The starting design is a 118-residue nanobody that sits against a largely helical patch on the MPN domain of the UPF0758 protein XF_0148 from Xylella fastidiosa. All structures and effects on binding described here are computed predictions, not laboratory measurements.

Target: SIHDPISAGRYFAQRLRANPNEVFAVLFLDNRHRAISFEELFHGTINGAEVHPREVVRRALTLNAAAVIVGHNHPSGNREPSPADRMITQRLKNALDLIDVRLVDHFVIGDGAPVSFAEHGWL

Starting nanobody: EVQLVESGGGLVQPGGSLRLSCTASGMIVSINLMGWYRQAPGNQRELAATIFSDGPTRYADSVKGRFTISRDKNTVYLQMNSLKPEDTAVYYCHLLNFLSNGGSKQYWGQGTQVTVSS

This is the structural model for those sequences.
């Protein structure tokens, strides 16, 4: 199912691209990177005030996740991460590292192929 | 400012038990993590156990079934049973406050030595 970056990016695109508003979703993974749950945790704009690392951490603990992949769509079609996207990704990575949950990647979904933070070295 | 006051470390024989406690005071946000990290000589500090303010927990694989983390508001406890020599380490209390802007701020205790030796 979801074992490589291309498959993960396509999955997020399939689930999120058609949304008329920005949605931030988390794919929770077990220690063999098998999907536990895909959760659309935050709706609306993607800025620091609306994405809450505490909820991702809480859900990761509750689900006993070993890793996560995150992603969000830009209804405009723009695939470039914003400064807010970069900031929240780092904040989330820092919080998840403290509980031994690996942030594997962050996909930005716009027009065309998803943009991977990991592929660009932004993680 | 946040202060973390730890107690409960010491010397114990293999198979023994210890109970660590840590009380946090100061500017503590209601949504937080408290927990215990440990560091043996020559190693990196590693998670032992952590507990979210509303209950969810996580344990390192090496301590599952032997250690139990619990909390009462701003005091966190680590019950350590069936102790092994490899549990020998300095144990640090940790608090992570989750800020409203999506950031977080962490605080560390001074550490308490746990030594498991014949």
């Amino acid at each position: 199912s979801i074992h490589d970056p291309i498959s993960a990016g396509r999955y997020f695109a399939q689930r999120l691209r058609a949304n008329p508003n920005e949605v931030f979703a988390v794919l929770f993974l077990d220690n063999r990177h098998r999907a536990i749950s895909f959760e659309e945790l935050f709706h609306g704009t993607i800025n620091g005030a609306e994405v809450h690392p505490r909820e991702v951490v809480r859900r990761a603990l509750t689900l006993n996740a070993a890793a996560v992949i995150v992603g969000h769509n830009h209804p405009s079609g723009n695939r470039e991460p914003s400064p807010a996207d970069r900031m929240i990704t780092q904040r989330l990575k820092n919080a998840l590292d403290l509980i031994d949950v690996r942030l594997v990647d962050h996909f930005v979904i716009g027009d065309g192929a998803p943009v991977s933070f990991a592929e660009h070295g932004w993680l | 400012e946040v202060q973390l006051v730890e107690s409960g470390g010491g010397l114990v024989q293999p198979g023994g038990s210890l109970r660590l406690s840590c009380t946090a005071s100061g500017m503590i946000v209601s949504i937080n993590l408290m927990g215990w990290y440990r560091q043996a000589p020559g190693n990196q500090r590693e998670l032992a156990a952590t507990i979210f303010s509303d209950g969810p927990t996580r344990y390192a694989d090496s301590v599952k079934g032997r250690f139990t983390i619990s909390r009462d508001k701003n005091t966190v406890y680590l019950q350590m049973n069936s102790l092994k020599p490899e549990d020998t380490a300095v144990y640090y209390c940790h608090l992570l406050n989750f800020l409203s802007n999506g950031g977080s701020k962490q605080y560390w205790g001074q550490g308490t030595q746990v030594t498991v030796s014949s």

Numbering runs sequentially along each chain, without an antibody scheme. In the binder's CDR2, Phe52 lies across the target helix spanning Arg54 to Leu61, and Asp54 forms a salt bridge with target Arg58. The binder's own Arg58 hydrogen-bonds to the target backbone at Ala65, Ile99 and Asp100. From CDR3, His94, Leu96 and Gln106 gather around target Leu98, whose backbone bonds to framework Tyr37.

What does F98Q+G102E+G103P do to CDR3? Binder Phe98 rests on target Arg54 and Val57, while both glycines graze target Arg91. The result is a large predicted loss, so the starting design remains the current lead. No reliable pose emerges. Glutamine may be a poor substitute for a hydrophobic ring, or the loop may need its glycines' flexibility.

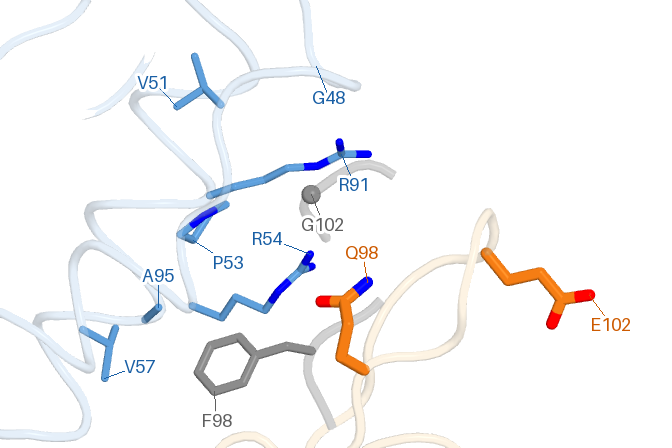
F98Q and G102E overlaid on the starting pose near target Arg54, Val57 and Arg91, with old side chains gray, new ones orange and target residues blue. In every panel, a dashed line is a polar contact in that particular model; the description keeps to bonds found in a majority of the models.

How about the more conservative I31V+F52Y+L99Y? Binder Ile31 touches target Arg54, which binder Leu99 only brushes, and Phe52 covers target Arg54, Val57, Arg58 and Leu61. This variant also suffers a large predicted loss and cannot be placed with confidence. Tyrosine's hydroxyl may be awkward to bury at position 52, though the other mutations could contribute.

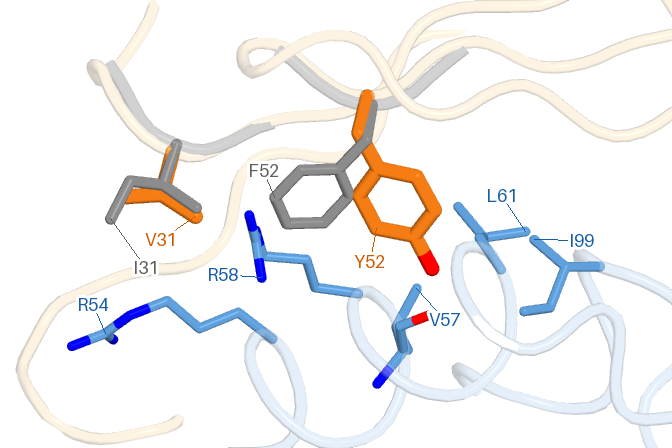
F52Y and I31V overlaid on the starting pose near target Arg54, Val57 and Leu61.

What follows from P56V+N101G+S104T? Binder Pro56 lies against target Leu61, the Asn101 backbone bonds to target Arg91, and Ser104 has no lasting partner. The answer is a predicted loss. Val56 reaches target Leu61 and Thr62, Gly101 keeps the backbone bond, and Phe98 adds target Pro53, so the contacts do not explain the decline.

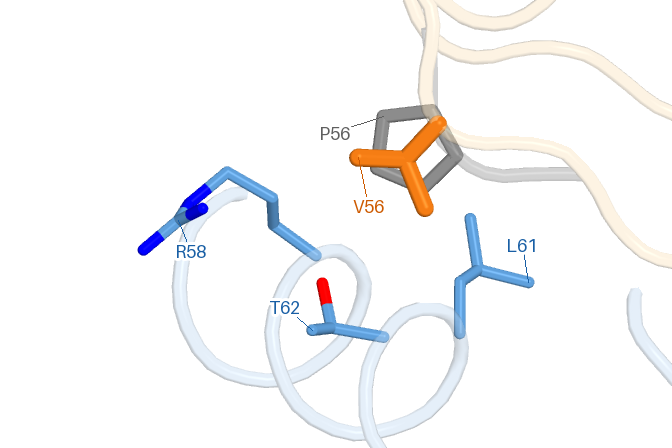
P56V beside target Arg58, Leu61 and Thr62.

How does I31S+G102S+G103T fare? Binder Ile31 contacts target Arg54, Gly102 skims target Val51, Pro53, Ile88 and Arg91, and Gly103 grazes that same Arg91. It brings a predicted gain and becomes the current lead. Ser31 still meets target Arg54, Ser102 hydrogen-bonds to the target backbone at Val51, Thr103 leans on target Arg91, and Phe98 picks up target Pro53. Small polar side chains apparently engage a surface the glycines left mostly unused, though no single mutation can take the credit.

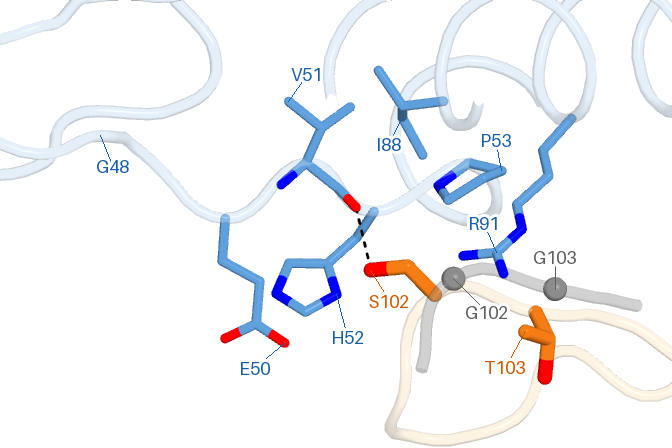
G102S and G103T beside target Val51, Pro53, Ile88 and Arg91.

What if S31I+T103G reverses two of those mutations? Binder Ser31 touches target Arg54, and Thr103 touches target Arg91. A large predicted loss follows, with no dependable pose. Ser102 alone is evidently insufficient, and the current lead seems to rely on Ser31, Thr103 or both.

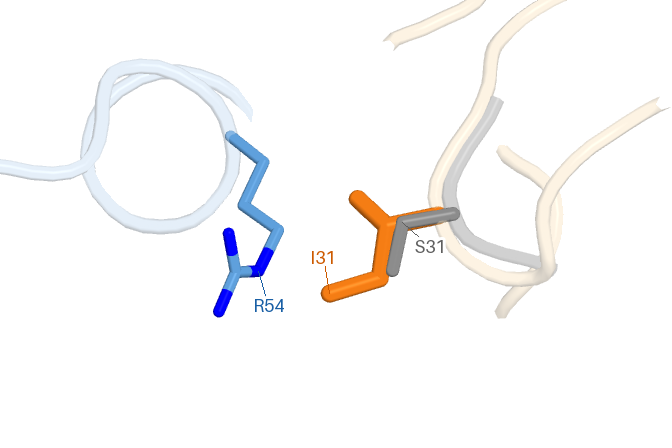
S31I overlaid on the current lead's pose beside target Arg54.

Where does R58E+F98Y+S102Q take the design? Binder Arg58 bonds to the target backbone, Phe98 covers target Pro53, Arg54 and Val57, and Ser102 bonds to target Val51. The predicted loss is large, and the nanobody's placement becomes uncertain. One plausible cause is that glutamate cannot donate hydrogen bonds as arginine does, and brings negative charge near target Asp100.

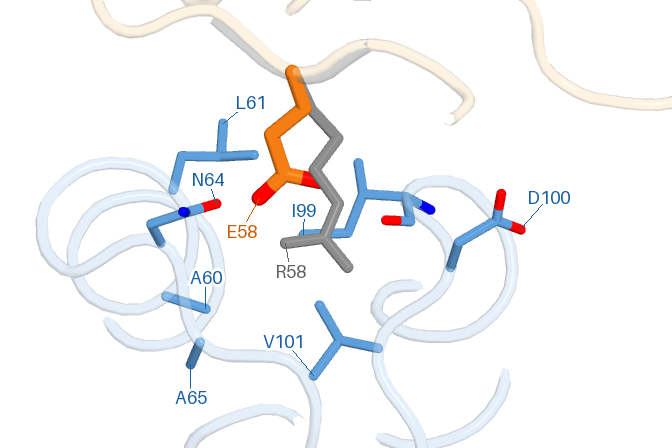
R58E overlaid on the current lead's pose near target Ala65, Ile99 and Asp100.

And D54Y+F98D+T103D? Binder Asp54 pairs with target Arg58, Phe98 sits on the same helix, and Thr103 meets target Arg91. Again there is a large predicted loss without a trustworthy pose. Aspartates might seem suited to nearby target arginines, but any attraction probably fails to repay the removal of a salt bridge and an aromatic ring.

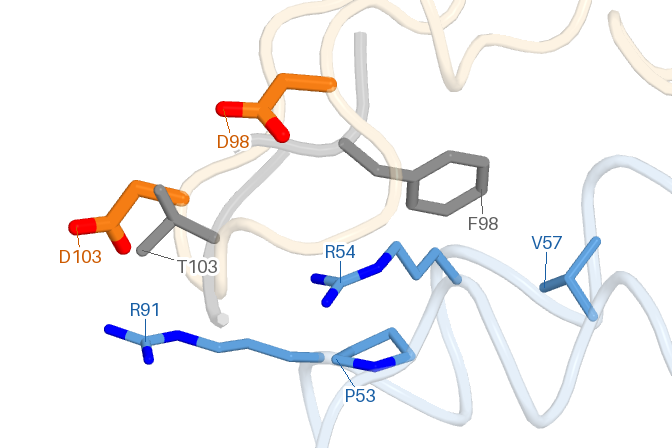
F98D and T103D overlaid on the current lead's pose near target Arg54, Val57 and Arg91.

What comes of the smaller changes in D54N+S102G? Binder Asp54 holds the salt bridge to target Arg58, and Ser102 the bond to target Val51. They produce a large predicted loss, leaving the pose unresolved. Asparagine has roughly aspartate's shape without its charge, and glycine has no hydroxyl, so both polar anchors may weaken together.

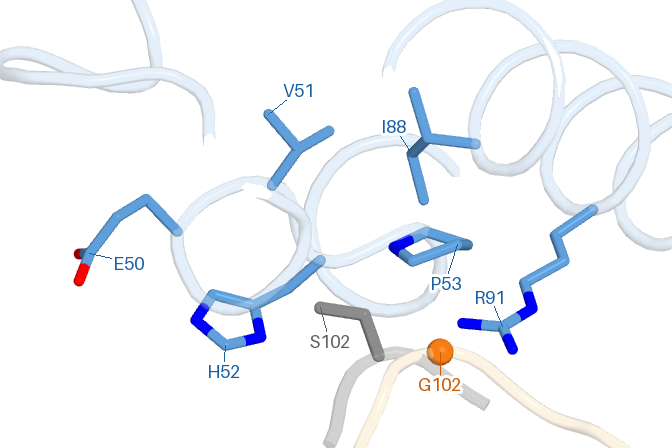
S102G beside target Val51, His52 and Pro53.

How does that glycine behave in S31T+S102G? Binder Ser31 contacts target Arg54, and Ser102 bonds to target Val51. This variant gives a predicted loss against the current lead. Thr31 preserves its contact, while Gly102 gives up the hydrogen bond and merely brushes target Pro53 and Arg91. Since the setback is milder than with D54N+S102G, the charge on binder Asp54 probably matters.

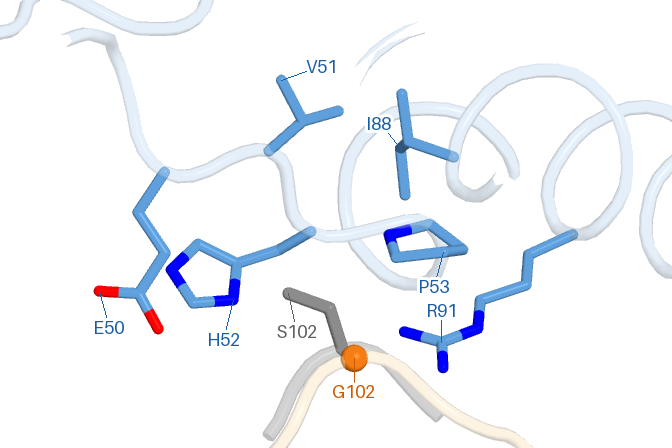
S102G beside target Val51, Pro53 and Arg91.

What happens with the bulkier F98W+S102L+T103I? Binder Phe98 lies over target Pro53, Arg54 and Val57, while Ser102 and Thr103 engage target Val51 and Arg91 respectively. The outcome is a large predicted loss. The nanobody adopts a different pose, with Trp98 on a patch including target His3, Pro5, Ile69 and Asp105, and neither Leu102 nor Ile103 in steady contact. The enlarged loop may no longer fit the original site.

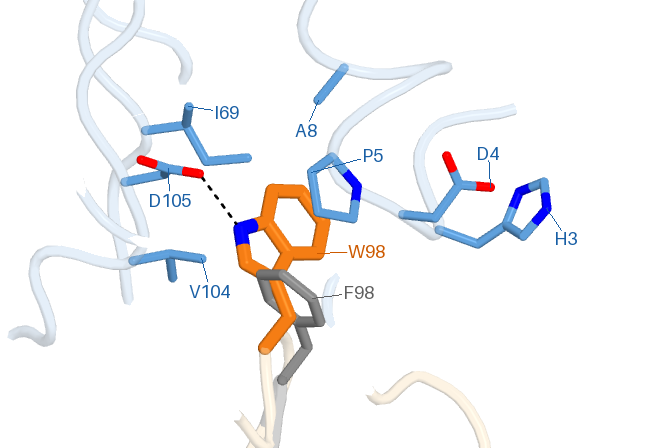
F98W near target His3, Pro5 and Asp105, with the earlier binder overlaid on the variant's pose.

What about H94W+S102N? Binder His94 rests against target Leu98, and Ser102 bonds to the target backbone at Val51. A predicted gain makes this variant the current lead. Trp94 stays on target Leu98, while Asn102 keeps the backbone bond, adds one to target His52 and nestles against target Pro53 and Ile88. Binder Leu47 lets go of target Asp100, and Phe98 of target Pro53. The larger ring may cover the leucine better, and an amide offers more ways to hydrogen-bond than a hydroxyl, but their contributions cannot be separated.

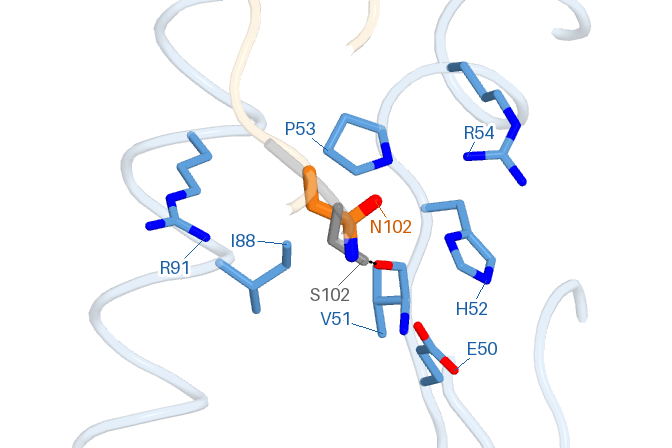
S102N beside target Val51, His52, Pro53 and Ile88.

How does L96S+N102S compare? Binder Leu96 touches target Leu98, and Asn102 bonds to target Val51 and His52. It shows a large predicted loss and no convincing placement. Because serine served at position 102 in the previous lead, suspicion falls mainly on L96S, which replaces hydrophobic packing with a small polar group.

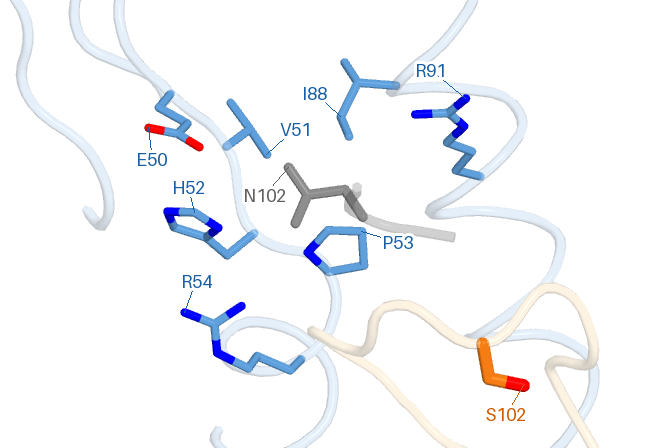
N102S overlaid on the current lead's pose near target Val51 and His52.

What do the tryptophans of P56W+T103W bring? Binder Pro56 sits on target Leu61, and Thr103 on target Arg91. They bring a large predicted loss. Trp56 meets target Thr62 instead of Leu61, while Trp103 retains target Arg91. Losing proline's constraint on CDR2 could be responsible, which would also fit the variant containing P56V, although bulk at either position may contribute.

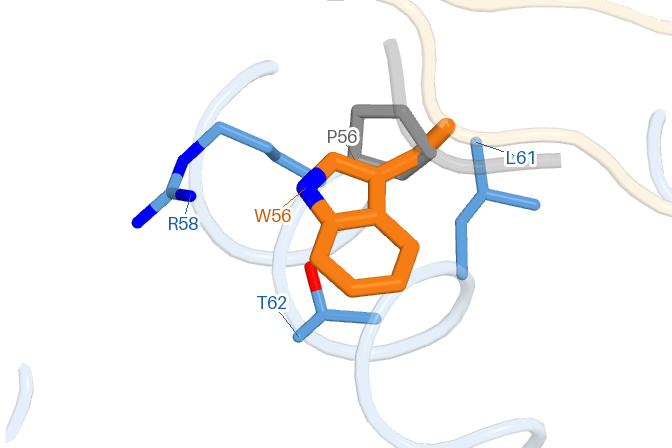
P56W beside target Arg58, Leu61 and Thr62.

Which way does R58Y+F98D+N102T go? Binder Arg58 bonds to the target backbone, Phe98 covers target Arg54 and Val57, and Asn102 links target Val51 and His52. It ends in a large predicted loss, with no pose that can be trusted. Tyrosine is unlikely to reproduce arginine's spread of hydrogen bonds, and the other mutations probably disturb CDR3's hold as well.

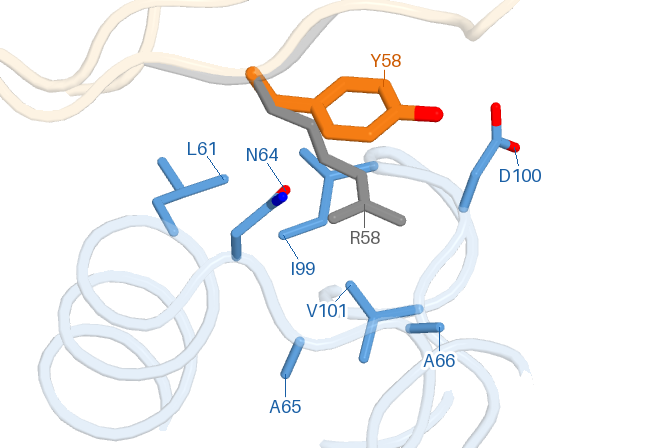
R58Y overlaid on the current lead's pose near target Ala65, Ile99 and Asp100.

What is the effect of T57D+L96Q? Binder Thr57 only grazes target Leu61, whereas Leu96 presses against target Leu98. Here too the predicted loss is large and the pose uncertain. As with L96S, a polar residue beside the target's leucine is a likely cause, though the added charge at position 57 cannot be excluded.

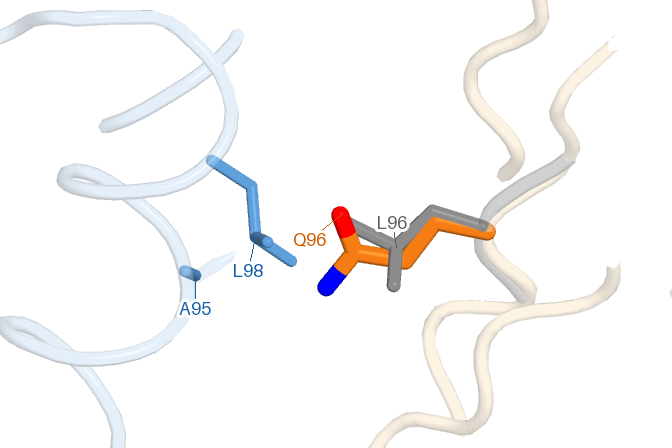
L96Q overlaid on the current lead's pose near target Ala95 and Leu98.

How does T50I+D54R+N102E turn out? Binder Thr50 skims target Leu61 and Ile99, Asp54 pairs with target Arg58, and Asn102 bonds to target Val51 and His52. The variant takes a large predicted loss. Ile50 settles onto target Leu61 and Ile99, but binder Arg54 finds no steady partner, and Glu102 keeps the bond to target His52 while dropping the one to Val51. Binder Arg58 also loses its bonds to target Ile99 and Asp100. Broken polar contacts, and a positive charge facing the target's arginine, probably outweigh the added packing.

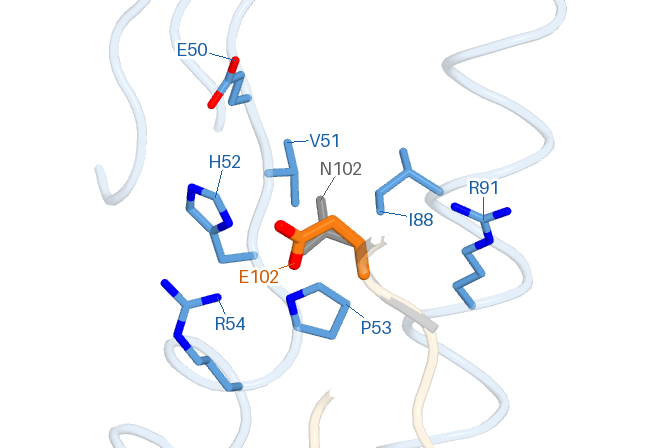
N102E beside target Val51, His52, Pro53 and Ile88.

The best design overall carries I31S+H94W+G102N+G103T, with a large predicted gain over the start and a confidently modelled interface.

Final nanobody: EVQLVESGGGLVQPGGSLRLSCTASGMIVSSNLMGWYRQAPGNQRELAATIFSDGPTRYADSVKGRFTISRDKNTVYLQMNSLKPEDTAVYYCWLLNFLSNNTSKQYWGQGTQVTVSS

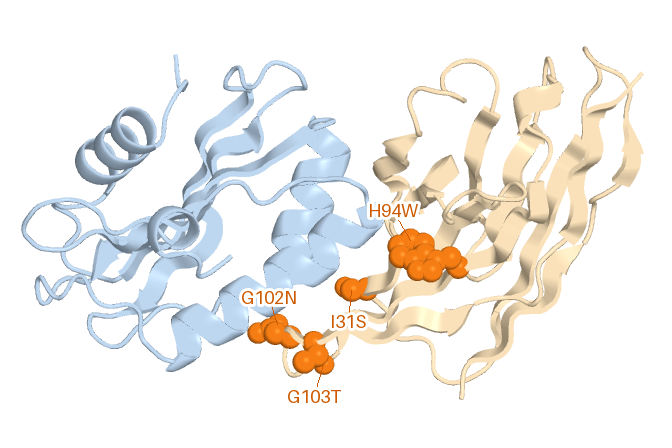
The whole final complex, with the target pale blue, the binder pale orange and side chains that differ from the start as orange spheres.

What, then, does this target want from a binder? The predictions favor hydrophobic cover for its helices: binder Phe52 and Phe98 around target Val57, Pro56 against target Leu61, Leu47 against target Ile99, and Trp94 and Leu96 around target Leu98. They also favor specific polar partners, namely an acid at binder position 54 for target Arg58, and binder Arg58 and Tyr37 for the target backbone. In CDR3 they prefer a compact hydrogen-bonding residue at 102, with asparagine reaching target Val51 and His52, alongside threonine at 103 and, in CDR1, serine at 31.

The predictions disfavor variants with polar replacements at binder positions 96 or 98, removed or reversed charges at 54 or 58, substitutions for Phe52 or Pro56, or bulky residues at 102 and 103. Because every variant combines mutations, these preferences for individual positions remain inferences.